The target, a PPOX class putative F420-dependent enzyme from Chloroflexota: MSLFNPDALALLQKPFIGRMAVVDFDGYPHSVPVWYMLDGDDLVITSFRDTRKVEYLRANPKGSIVVGGEDEVGIGYLIKGEFTVEDDLDWSWQRKITLLYEDPVTAEAHLAEWSQQPAVLIRLHPRKVVKVY

The starting binder, an antibody Fv: VH: EVQLQESGPSLVKPSQTLSLTCSVTGDSISNGYWSWIRKFPGNKLEYMGYISFNGDTYYHPSLKSRISITRDTSKNQHYLQLSSVTTEDTATYYCANYALEYWGEGTLVTVSA VL: DIVLTQSPATLSVTPGDSVSLSCRASQSIKKLLHWYQQKSHESPRLLIKYASKLESGIPSRFSGSGSGTDFTLSINSVETEDFGMYFCQQRDSLTLTFGGGTKLEIK

Folding the sequences together gives this model.
Amino acid sequence: MSLFNPDALALLQKPFIGRMAVVDFDGYPHSVPVWYMLDGDDLVITSFRDTRKVEYLRANPKGSIVVGGEDEVGIGYLIKGEFTVEDDLDWSWQRKITLLYEDPVTAEAHLAEWSQQPAVLIRLHPRKVVKVY
Amino acid sequence: EVQLQESGPSLVKPSQTLSLTCSVTGDSISNGYWSWIRKFPGNKLEYMGYISFNGDTYYHPSLKSRISITRDTSKNQHYLQLSSVTTEDTATYYCANYALEYWGEGTLVTVSA
Amino acid sequence: DIVLTQSPATLSVTPGDSVSLSCRASQSIKKLLHWYQQKSHESPRLLIKYASKLESGIPSRFSGSGSGTDFTLSINSVETEDFGMYFCQQRDSLTLTFGGGTKLEIK
């Protein structure tokens, strides 16, 4: 059973900037802008393997992503759940997500540069979805 | 795993419209960009164009007046139409993802009277 | 269009030989060059991304190098399954282009 109603799915399919929140080692929220994509009932984010958000998720997988709540339309969704981290060995997810946000020429230039570092796929498994704004 | 398969007629008469279907399994065509490529006799490959996740298209400039790439997301298919064909359009036609990582098997289309 | 010129057009070798295939671009394409193999009756197979990144599942005897306008695909100790066509392909523009190919054939 999906936690997302049709309006939420329609919004989440658009390339908005998500606001990801994880818990740092001192117990404070660590919040960063992210590019995301729907994969079935999950939200997926690409990241370099060696980043602070990945370190924090290894210690505490709980967190959230907020999408939407911007001007004029106003409706957004806070999606709470647990994150998992898996390798993106051929940068396939990085490419797929990047092409949602950037034109193909820009995306190719970035992917050529970004493939110099190991990548991971961060998957949010939703537990609660709250309409916001 | 992503799989692509081309289908359509293998023989088309000059001045008619060549129409091909690409059926995609293992991924949704609402995710990413989807391409058509053709290979002429003599092993010359030509990128024809793409359709994106939101329906935007790009076409090779030399084909722009004759080509149309469309999709039906409910069938997970995208389509190539090439109008006003000549014998110079005889080629093996492939569909692929934009990164050209996954290719269909290809289908030979012969344009002949 | 960005023109890719491959040389030689045909390369005749004995299994076990090491070979290099050349691809030259009409303008700098940075490292935005991929290499493909196409055997008889098969679809193209991606070998190398971004000039030098070996695709998962491709044997380590394949390697790529170069940047700007000059690129090389190398095969260390050619095996019988390596015979076929090899194409380079640039991705520095929306109009993706391919080289004319190099045929690798048994001597």
């Amino acid at each position: 059973m999906s936690l997302f109603n049709p309006d939420a799915l329609a919004l989440l399919q658009k390339p908005f900037i998500g606001r990801m929140a994880v818990v740092d080692f001192d117990g404070y929220p660590h919040s960063v802008p992210v590019w995301y994509m729907l994969d079935g009932d999950d939200l997926v984010i690409t990241s370099f393997r060696d980043t602070r958000k990945v370190e924090y998720l290894r210690a505490n997988p709980k967190g959230s992503i907020v999408v939407g709540g911007e001007d004029e339309v106003g409706i957004g969704y806070l999606i709470k759940g647990e994150f998992t981290v898996e390798d993106d060995l051929d940068w396939s997810w990085q490419r797929k997500i990047t092409l949602l946000y950037e034109d193909p020429v820009t995306a190719e230039a970035h992917l050529a540069e970004w493939s110099q570092q190991p990548a991971v796929l961060i998957r949010l498994h939703p537990r609660k979805v709250v309409k916001v704004y | 795993e992503v799989q692509l398969q081309e289908s359509g007629p293998s023989l088309v008469k000059p001045s008619q419209t060549l129409s091909l279907t690409c059926s995609v399994t293992g991924d949704s065509i609402s995710n990413g960009y989807w391409s058509w490529i053709r290979k002429f006799p003599g092993n010359k490959l030509e990128y024809m164009g793409y359709i994106s996740f939101n329906g935007d298209t790009y076409y090779h400039p030399s084909l722009k007046s004759r080509i149309s790439i469309t999709r039906d997301t409910s069938k997970n298919q995208h389509y190539l139409q090439l109008s006003s064909v000549t014998t110079e359009d005889t080629a093996t036609y492939y569909c692929a993802n934009y990164a050209l990582e996954y290719w269909g098997e290809g289908t030979l289309v012969t344009v002949s009277a | 269009d960005i023109v890719l010129t491959q040389s030689p057009a045909t390369l005749s070798v004995t299994p076990g030989d090491s070979v290099s295939l050349s691809c030259r671009a009409s303008q700098s394409i940075k490292k935005l060059l991929h290499w493909y193999q196409q055997k008889s009756h098969e679809s193209p197979r991606l070998l190398i991304k971004y000039a030098s990144k070996l695709e998962s599942g491709i044997p380590s005897r394949f390697s790529g190098s170069g940047s700007g306008t000059d690129f090389t695909l190398s095969i260390n100790s050619v095996e019988t399954e390596d015979f076929g066509m090899y194409f380079c392909q640039q991705r520095d523009s929306l109009t993706l282009t391919f080289g004319g190919g190099t045929k690798l054939e048994i001597k």

The site is largely helical. It combines a hydrophobic patch (Leu99, Leu100, Pro104, Val105) and a second nonpolar surface (Leu111, Ala112) with the charged residues Asp90, Arg95, Lys96 and Glu108. Target residues carry no prefix, while H: and L: mark the antibody's heavy and light chains, each numbered sequentially. All structures and binding effects described here come from computation, not from experiment.

## Candidate 1

H:Tyr50 rests on Pro104, H:Glu101 grazes Ser92 and Arg95, and L:Tyr50 hydrogen-bonds to Arg95 and Glu108 while covering Leu111 and Ala112. What happens with tryptophan in place of H:Tyr50, proline in place of H:Glu101 and leucine in place of L:Tyr50?

Binding is predicted to weaken sharply, so the starting design remains the baseline. No reliable pose emerges to show which substitution is responsible.

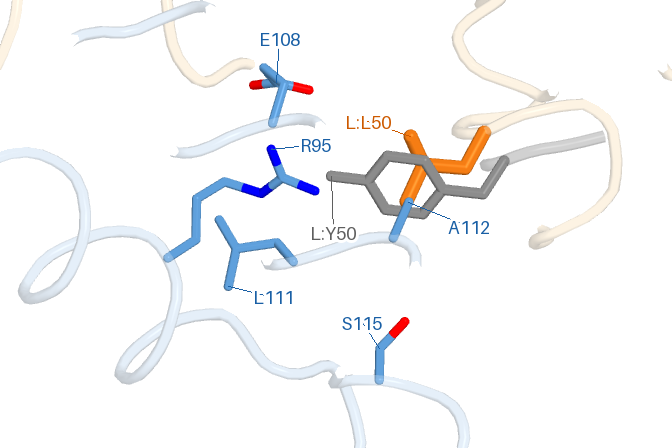
Leucine (orange) in place of L:Tyr50 (gray), with target residues including Arg95, Glu108 and Leu111 in blue. Each close-up shows one of several predicted models, with close polar atoms joined by dashes; the text goes by what most predictions agree on, which may be fewer bonds.

## Candidate 2

H:Ala99 lies against Arg95, and L:Leu94 against Pro104 and Val105. Does asparagine in place of each suit these surfaces?

The pair is expected to hurt. H:Asn99 still meets Arg95, but L:Asn94 hardly reaches its partners. A polar amide is probably a poor replacement for leucine on this nonpolar patch, though neither substitution is tested alone.

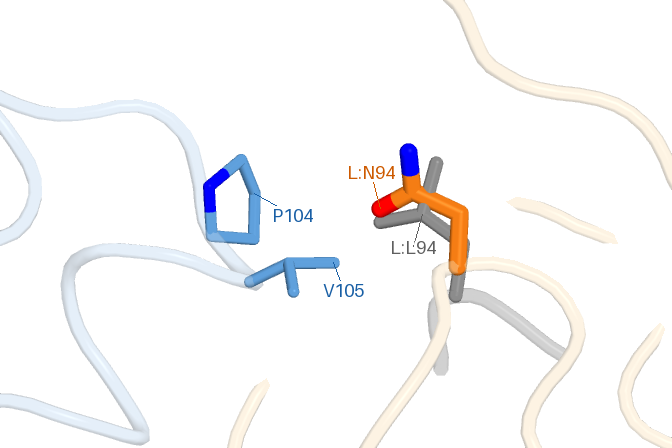
Asparagine in place of L:Leu94, beside Pro104 and Val105.

## Candidate 3

What about aspartate in place of H:Tyr33, which covers Leu99 and Pro104, with proline in place of L:Leu32, which leans on Glu108?

This candidate underperforms badly in silico and yields no dependable pose. A charge against the hydrophobic patch could be costly, as could a proline that distorts its loop.

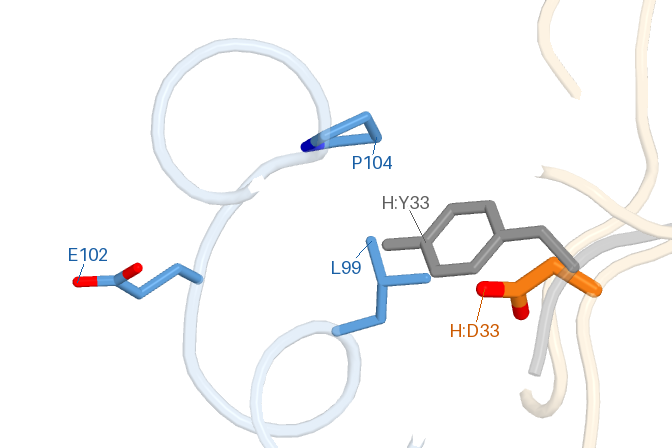
Aspartate in place of H:Tyr33, overlaid on the baseline pose near Leu99, Glu102 and Pro104.

## Candidate 4

H:Tyr33 and H:Tyr50 both contact Pro104, while L:Ser56 skims Asp90. How does aspartate in place of H:Tyr33 fare alongside proline in place of H:Tyr50 and tyrosine in place of L:Ser56?

The combination is expected to reduce affinity greatly, again without a trustworthy pose. Suspicion falls on the recurring aspartate, but both times it arrives with a potentially disruptive proline.

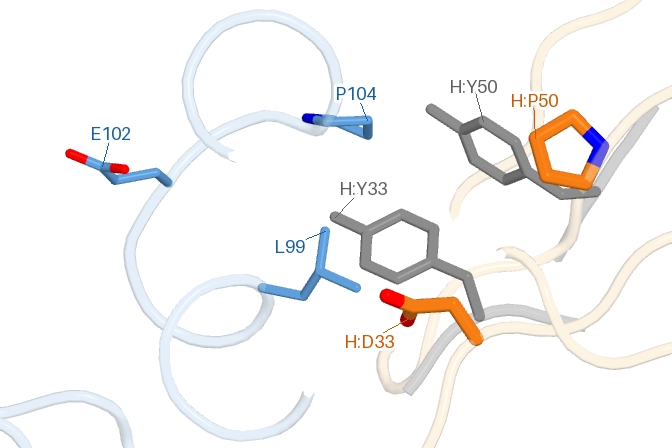
Aspartate in place of H:Tyr33 and proline in place of H:Tyr50, overlaid on the baseline pose near Leu99, Glu102 and Pro104.

## Candidate 5

H:Gly32 has no lasting target contact, L:Glu55 sits near Asp90, and L:Asp92 brushes Val105. What follows from aspartate in place of H:Gly32, histidine in place of L:Glu55 and valine in place of L:Asp92?

Together they are predicted to strengthen binding, and all three enter the baseline. H:Asp32 forms a salt bridge with Arg95, L:His55 packs against and hydrogen-bonds to Asp90, and L:Val92 stays peripheral. Elsewhere, H:Phe53 reaches Leu99, H:Glu101 hydrogen-bonds to Ser92, and L:Lys49 pairs with the charge of Asp90. Better charge matching is the likely reason, since an attraction appears and a repulsion disappears.

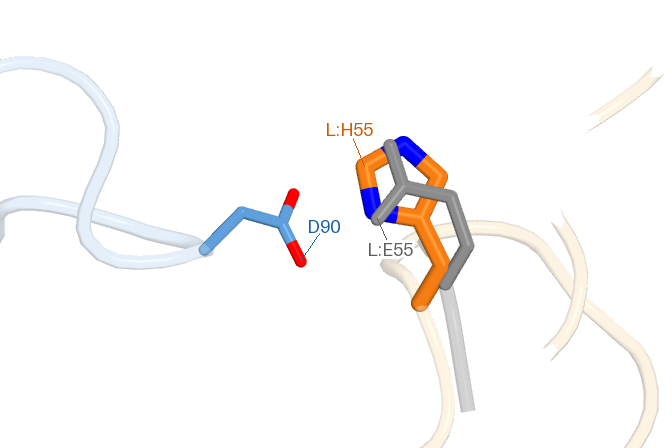
Histidine in place of L:Glu55, beside Asp90.

## Candidate 6

H:Tyr98 rests on Pro104, and L:Leu54 only just reaches Asp90. What is the effect of phenylalanine in place of H:Tyr98 and methionine in place of L:Leu54?

The pair is predicted to be harmless but no advance, and is not kept. H:Phe98 touches Leu99 and Glu108 as well as Pro104, so extra contacts need not mean better predicted binding.

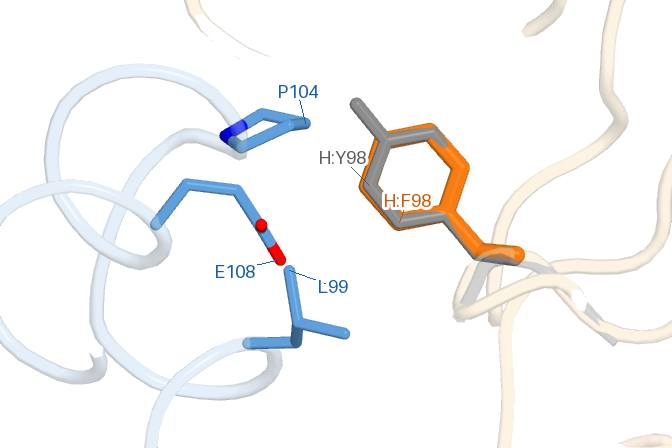
Phenylalanine in place of H:Tyr98, with Leu99, Pro104 and Glu108.

## Candidate 7

L:Tyr50 now hydrogen-bonds to Glu108 and lies across it, Leu111 and Ala112, while L:His34 makes no steady contact. How does the design respond to leucine in place of L:Tyr50 and serine in place of L:His34?

It underperforms in silico. L:Leu50 keeps only Ala112, and L:Ser34 stays off the target, while other contacts shift in both directions. Leucine lacks the tyrosine's reach and hydroxyl, which plausibly explains the loss, although the serine may contribute.

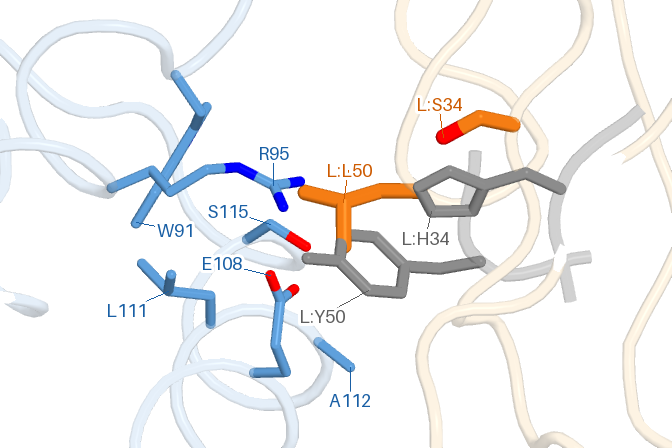
Leucine in place of L:Tyr50 and serine in place of L:His34, with target residues including Glu108, Leu111 and Ala112.

## Candidate 8

The framework residue L:Lys49 holds Asp90 through a salt bridge and a hydrogen bond to its backbone. Does arginine in place of this lysine change anything?

Predicted affinity stays about level, and lysine is retained. Arginine preserves both interactions and adds packing against Asp90 and Trp91, suggesting that either long, basic side chain can serve.

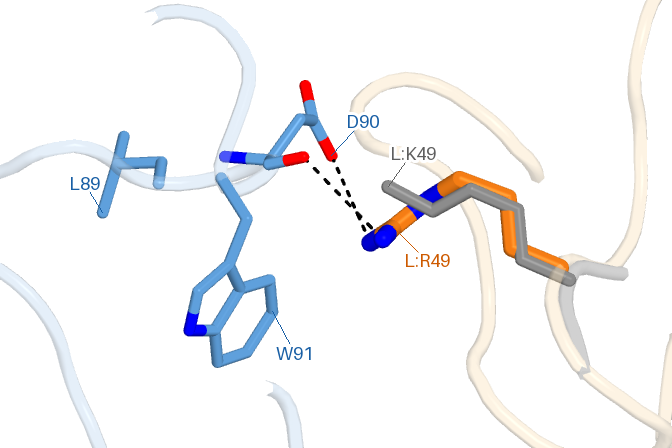
Arginine in place of L:Lys49, beside Leu89, Asp90 and Trp91.

## Candidate 9

H:Phe53 sits against Leu99 and Leu100. What does asparagine in place of this phenylalanine do?

It is expected to enhance affinity and joins the baseline. H:Asn53 packs against Leu100 alone, and L:Lys49 loses its salt bridge, so these contacts do not explain the gain. A later baseline shows the asparagine hydrogen-bonding to the backbone of Leu99, a possible clue.

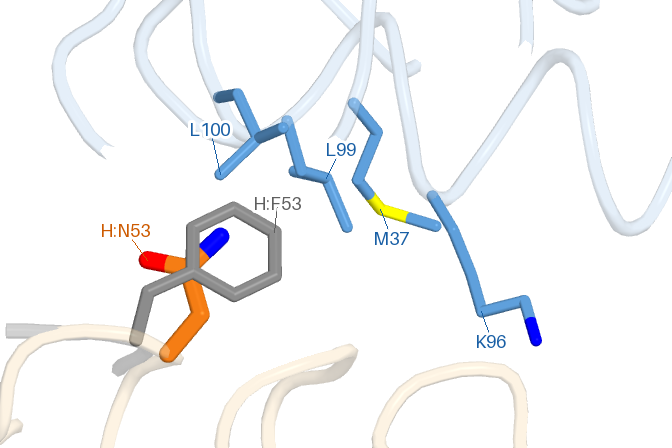
Asparagine in place of H:Phe53, with Met37, Lys96, Leu99 and Leu100.

## Candidate 10

L:Lys49 still bonds to the backbone of Asp90, and L:Ser56 now hydrogen-bonds to that residue through backbone and side chain. What comes of histidine in place of L:Lys49 and glycine in place of L:Ser56?

They are predicted to weaken binding. L:His49 lies against Asp90 and Trp91 without the hydrogen bond, and L:Gly56 keeps only the backbone bond. H:Asp32 also loses its salt bridge to Arg95. New packing apparently cannot repay the lost polar interactions.

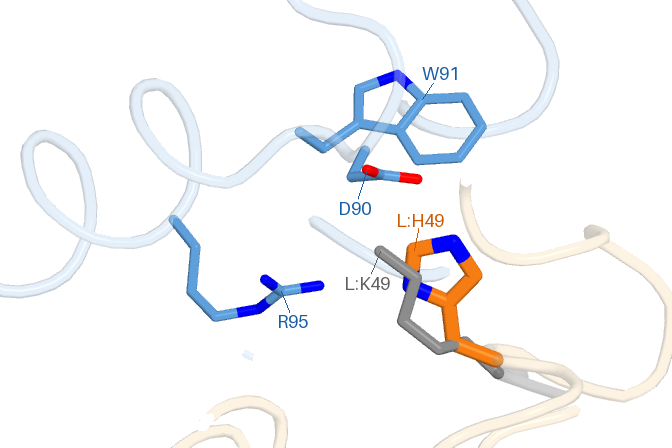
Histidine in place of L:Lys49, with Asp90, Trp91 and Arg95.

## Candidate 11

H:Ala99 contacts Arg95, whereas L:Thr95 has no stable partner on the target. How do glycine in place of H:Ala99 and proline in place of L:Thr95 fare?

This candidate outperforms the baseline in silico, and both substitutions carry forward. H:Gly99 scarcely touches Arg95, L:Pro95 stays off the target, and L:Leu94 loses its packing with Pro104. The contacts offer no explanation, though a more favorable loop shape is conceivable.

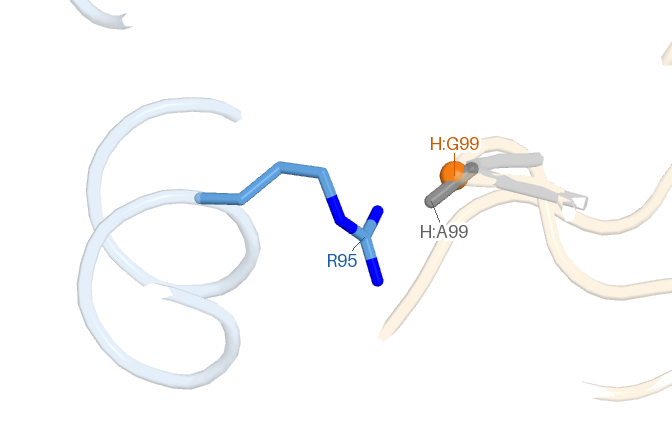
Glycine in place of H:Ala99, beside Arg95.

## Candidate 12

H:Tyr33 spans Leu99 and Pro104, and L:Lys49 bonds to the Asp90 backbone. What if leucine stands in place of each?

The change is predicted to be harmful. H:Leu33 keeps Leu99 but loses Pro104, and L:Leu49 merely grazes Asp90 and Arg95. The H:Asp32 salt bridge and the H:Asn53 bond to Leu99 also vanish, although L:Tyr50 regains a bond to Arg95. Leucine may be too small at the first position, and its side chain cannot hydrogen-bond at the second.

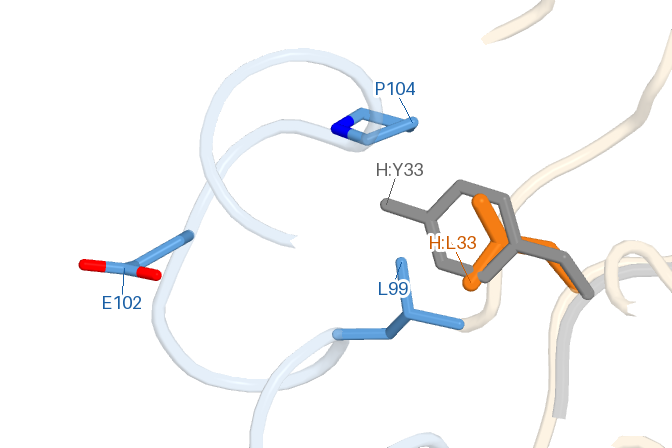
Leucine in place of H:Tyr33, with Leu99, Glu102 and Pro104.

## Candidate 13

H:Asn97 and H:Gly99 lightly touch Arg95, while L:Tyr50 engages Glu108, Leu111, Ala112 and Ser115. What results from lysine in place of H:Asn97, glutamate in place of H:Gly99 and alanine in place of L:Tyr50?

Affinity is expected to fall steeply. H:Glu99 forms a salt bridge with Arg95 but also crowds the like-charged Glu108, and neither H:Lys97 nor L:Ala50 holds the target. The pose shifts, breaking heavy-chain contacts with Lys96 and Met37. The missing ring and the new repulsion are both plausible causes.

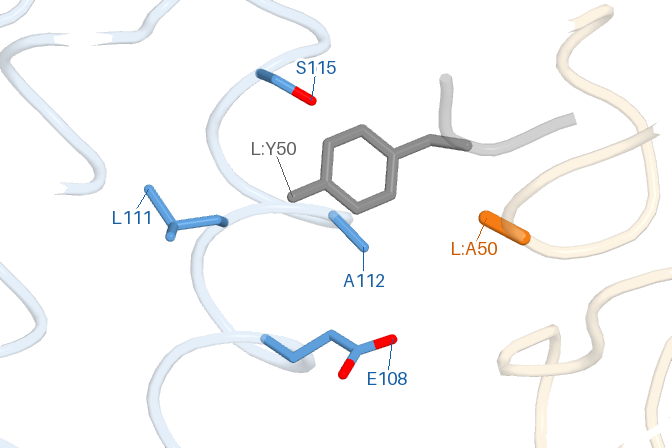
Alanine in place of L:Tyr50, with Glu108, Leu111, Ala112 and Ser115.

## Candidate 14

H:Glu101 now has a hydrogen bond to Ser92 and a salt bridge with Arg95. How does glutamine in place of it perform, together with serine in place of the noncontacting L:His34?

The pair is expected to reduce affinity. H:Gln101 hydrogen-bonds to both partners but cannot form the salt bridge. L:Tyr50 lets go of Glu108, while L:Lys49 gains contacts with Asp90 and Trp91. The lost charge may matter, but so may the serine, which also appears in candidate 7.

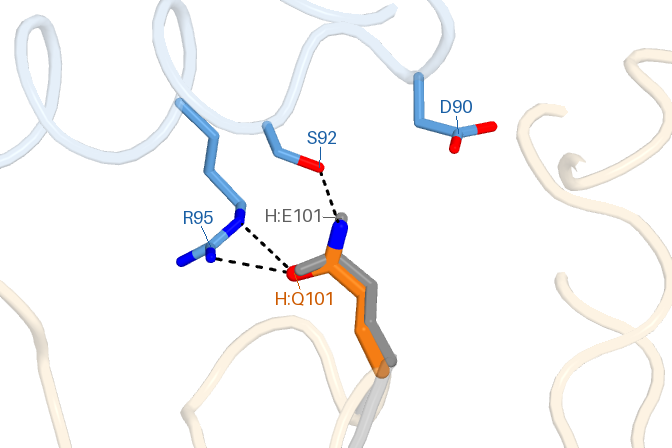
Glutamine in place of H:Glu101, with Asp90, Ser92 and Arg95.

## Candidate 15

H:Asp27 pairs with Lys96 but lies near Asp39, H:Glu101 holds Ser92 and Arg95, and L:His55 bonds to Asp90. What happens with asparagine in place of H:Asp27, aspartate in place of H:Glu101 and lysine in place of L:His55?

The set is expected to hurt. All three new side chains make only glancing contact, and H:Asn53 loses its bond to Leu99. H:Asp101 and L:Lys55 both have charges that suit their neighbors, which suggests that length and geometry matter too.

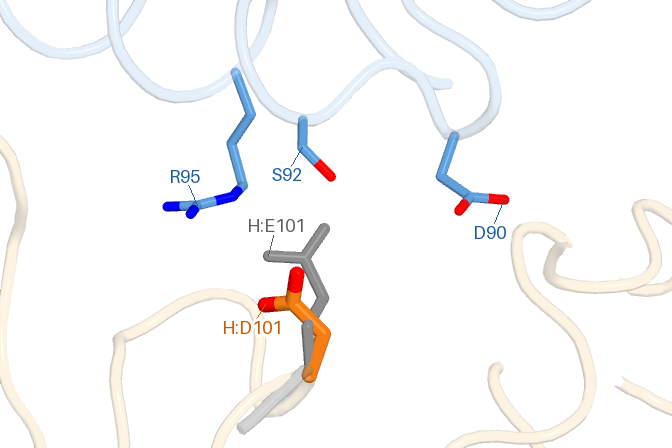
Aspartate in place of H:Glu101, with Asp90, Ser92 and Arg95.

## What the predictions favor

The best design is candidate 11, which is predicted to bind far better than the start. It carries H:Asp32, H:Asn53, H:Gly99, L:His55, L:Val92 and L:Pro95.

Its sequence: VH: EVQLQESGPSLVKPSQTLSLTCSVTGDSISNDYWSWIRKFPGNKLEYMGYISNNGDTYYHPSLKSRISITRDTSKNQHYLQLSSVTTEDTATYYCANYGLEYWGEGTLVTVSA VL: DIVLTQSPATLSVTPGDSVSLSCRASQSIKKLLHWYQQKSHESPRLLIKYASKLHSGIPSRFSGSGSGTDFTLSINSVETEDFGMYFCQQRVSLPLTFGGGTKLEIK

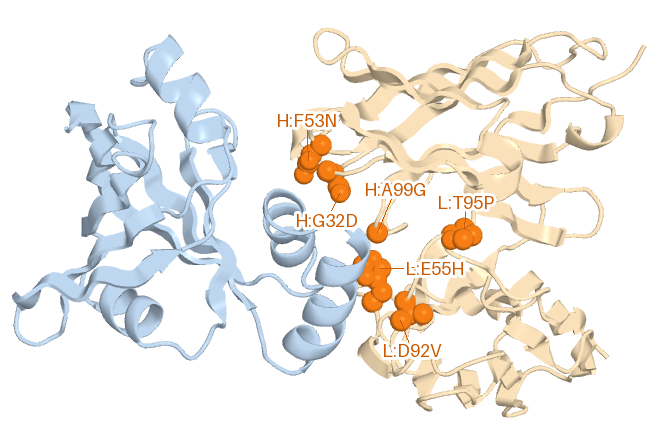
The final complex, with the target pale blue, the binder pale orange and the side chains that differ from the start as orange spheres.

Most substitutions come in groups, so the preferences at single positions are largely inferred. On the nonpolar surfaces, the predictions favor aromatic rings: H:Tyr33, H:Tyr50 and tyrosine or phenylalanine at H:98 around Pro104, with L:Leu94 beside Val105. L:Tyr50 covers Leu111 and Ala112 and bonds to Glu108, which also meets L:Leu32 and pairs with L:Arg91. Beside Leu100, however, asparagine is preferred to phenylalanine at H:53.

Around the charged residues, they favor complementary partners with suitable reach. The acids H:Asp32 and H:Glu101 serve Arg95, and H:Asp27 serves Lys96. Asp90 is best met by hydrogen-bond donors: lysine or arginine at L:49, along with L:His55 and L:Ser56.

The predictions argue against shrinking the interface tyrosines, placing charge on the Leu99 and Pro104 patch, bringing acids close to Asp90 or Glu108, shortening or neutralizing H:Glu101, and trading the hydrogen bonds to Asp90 for packing alone.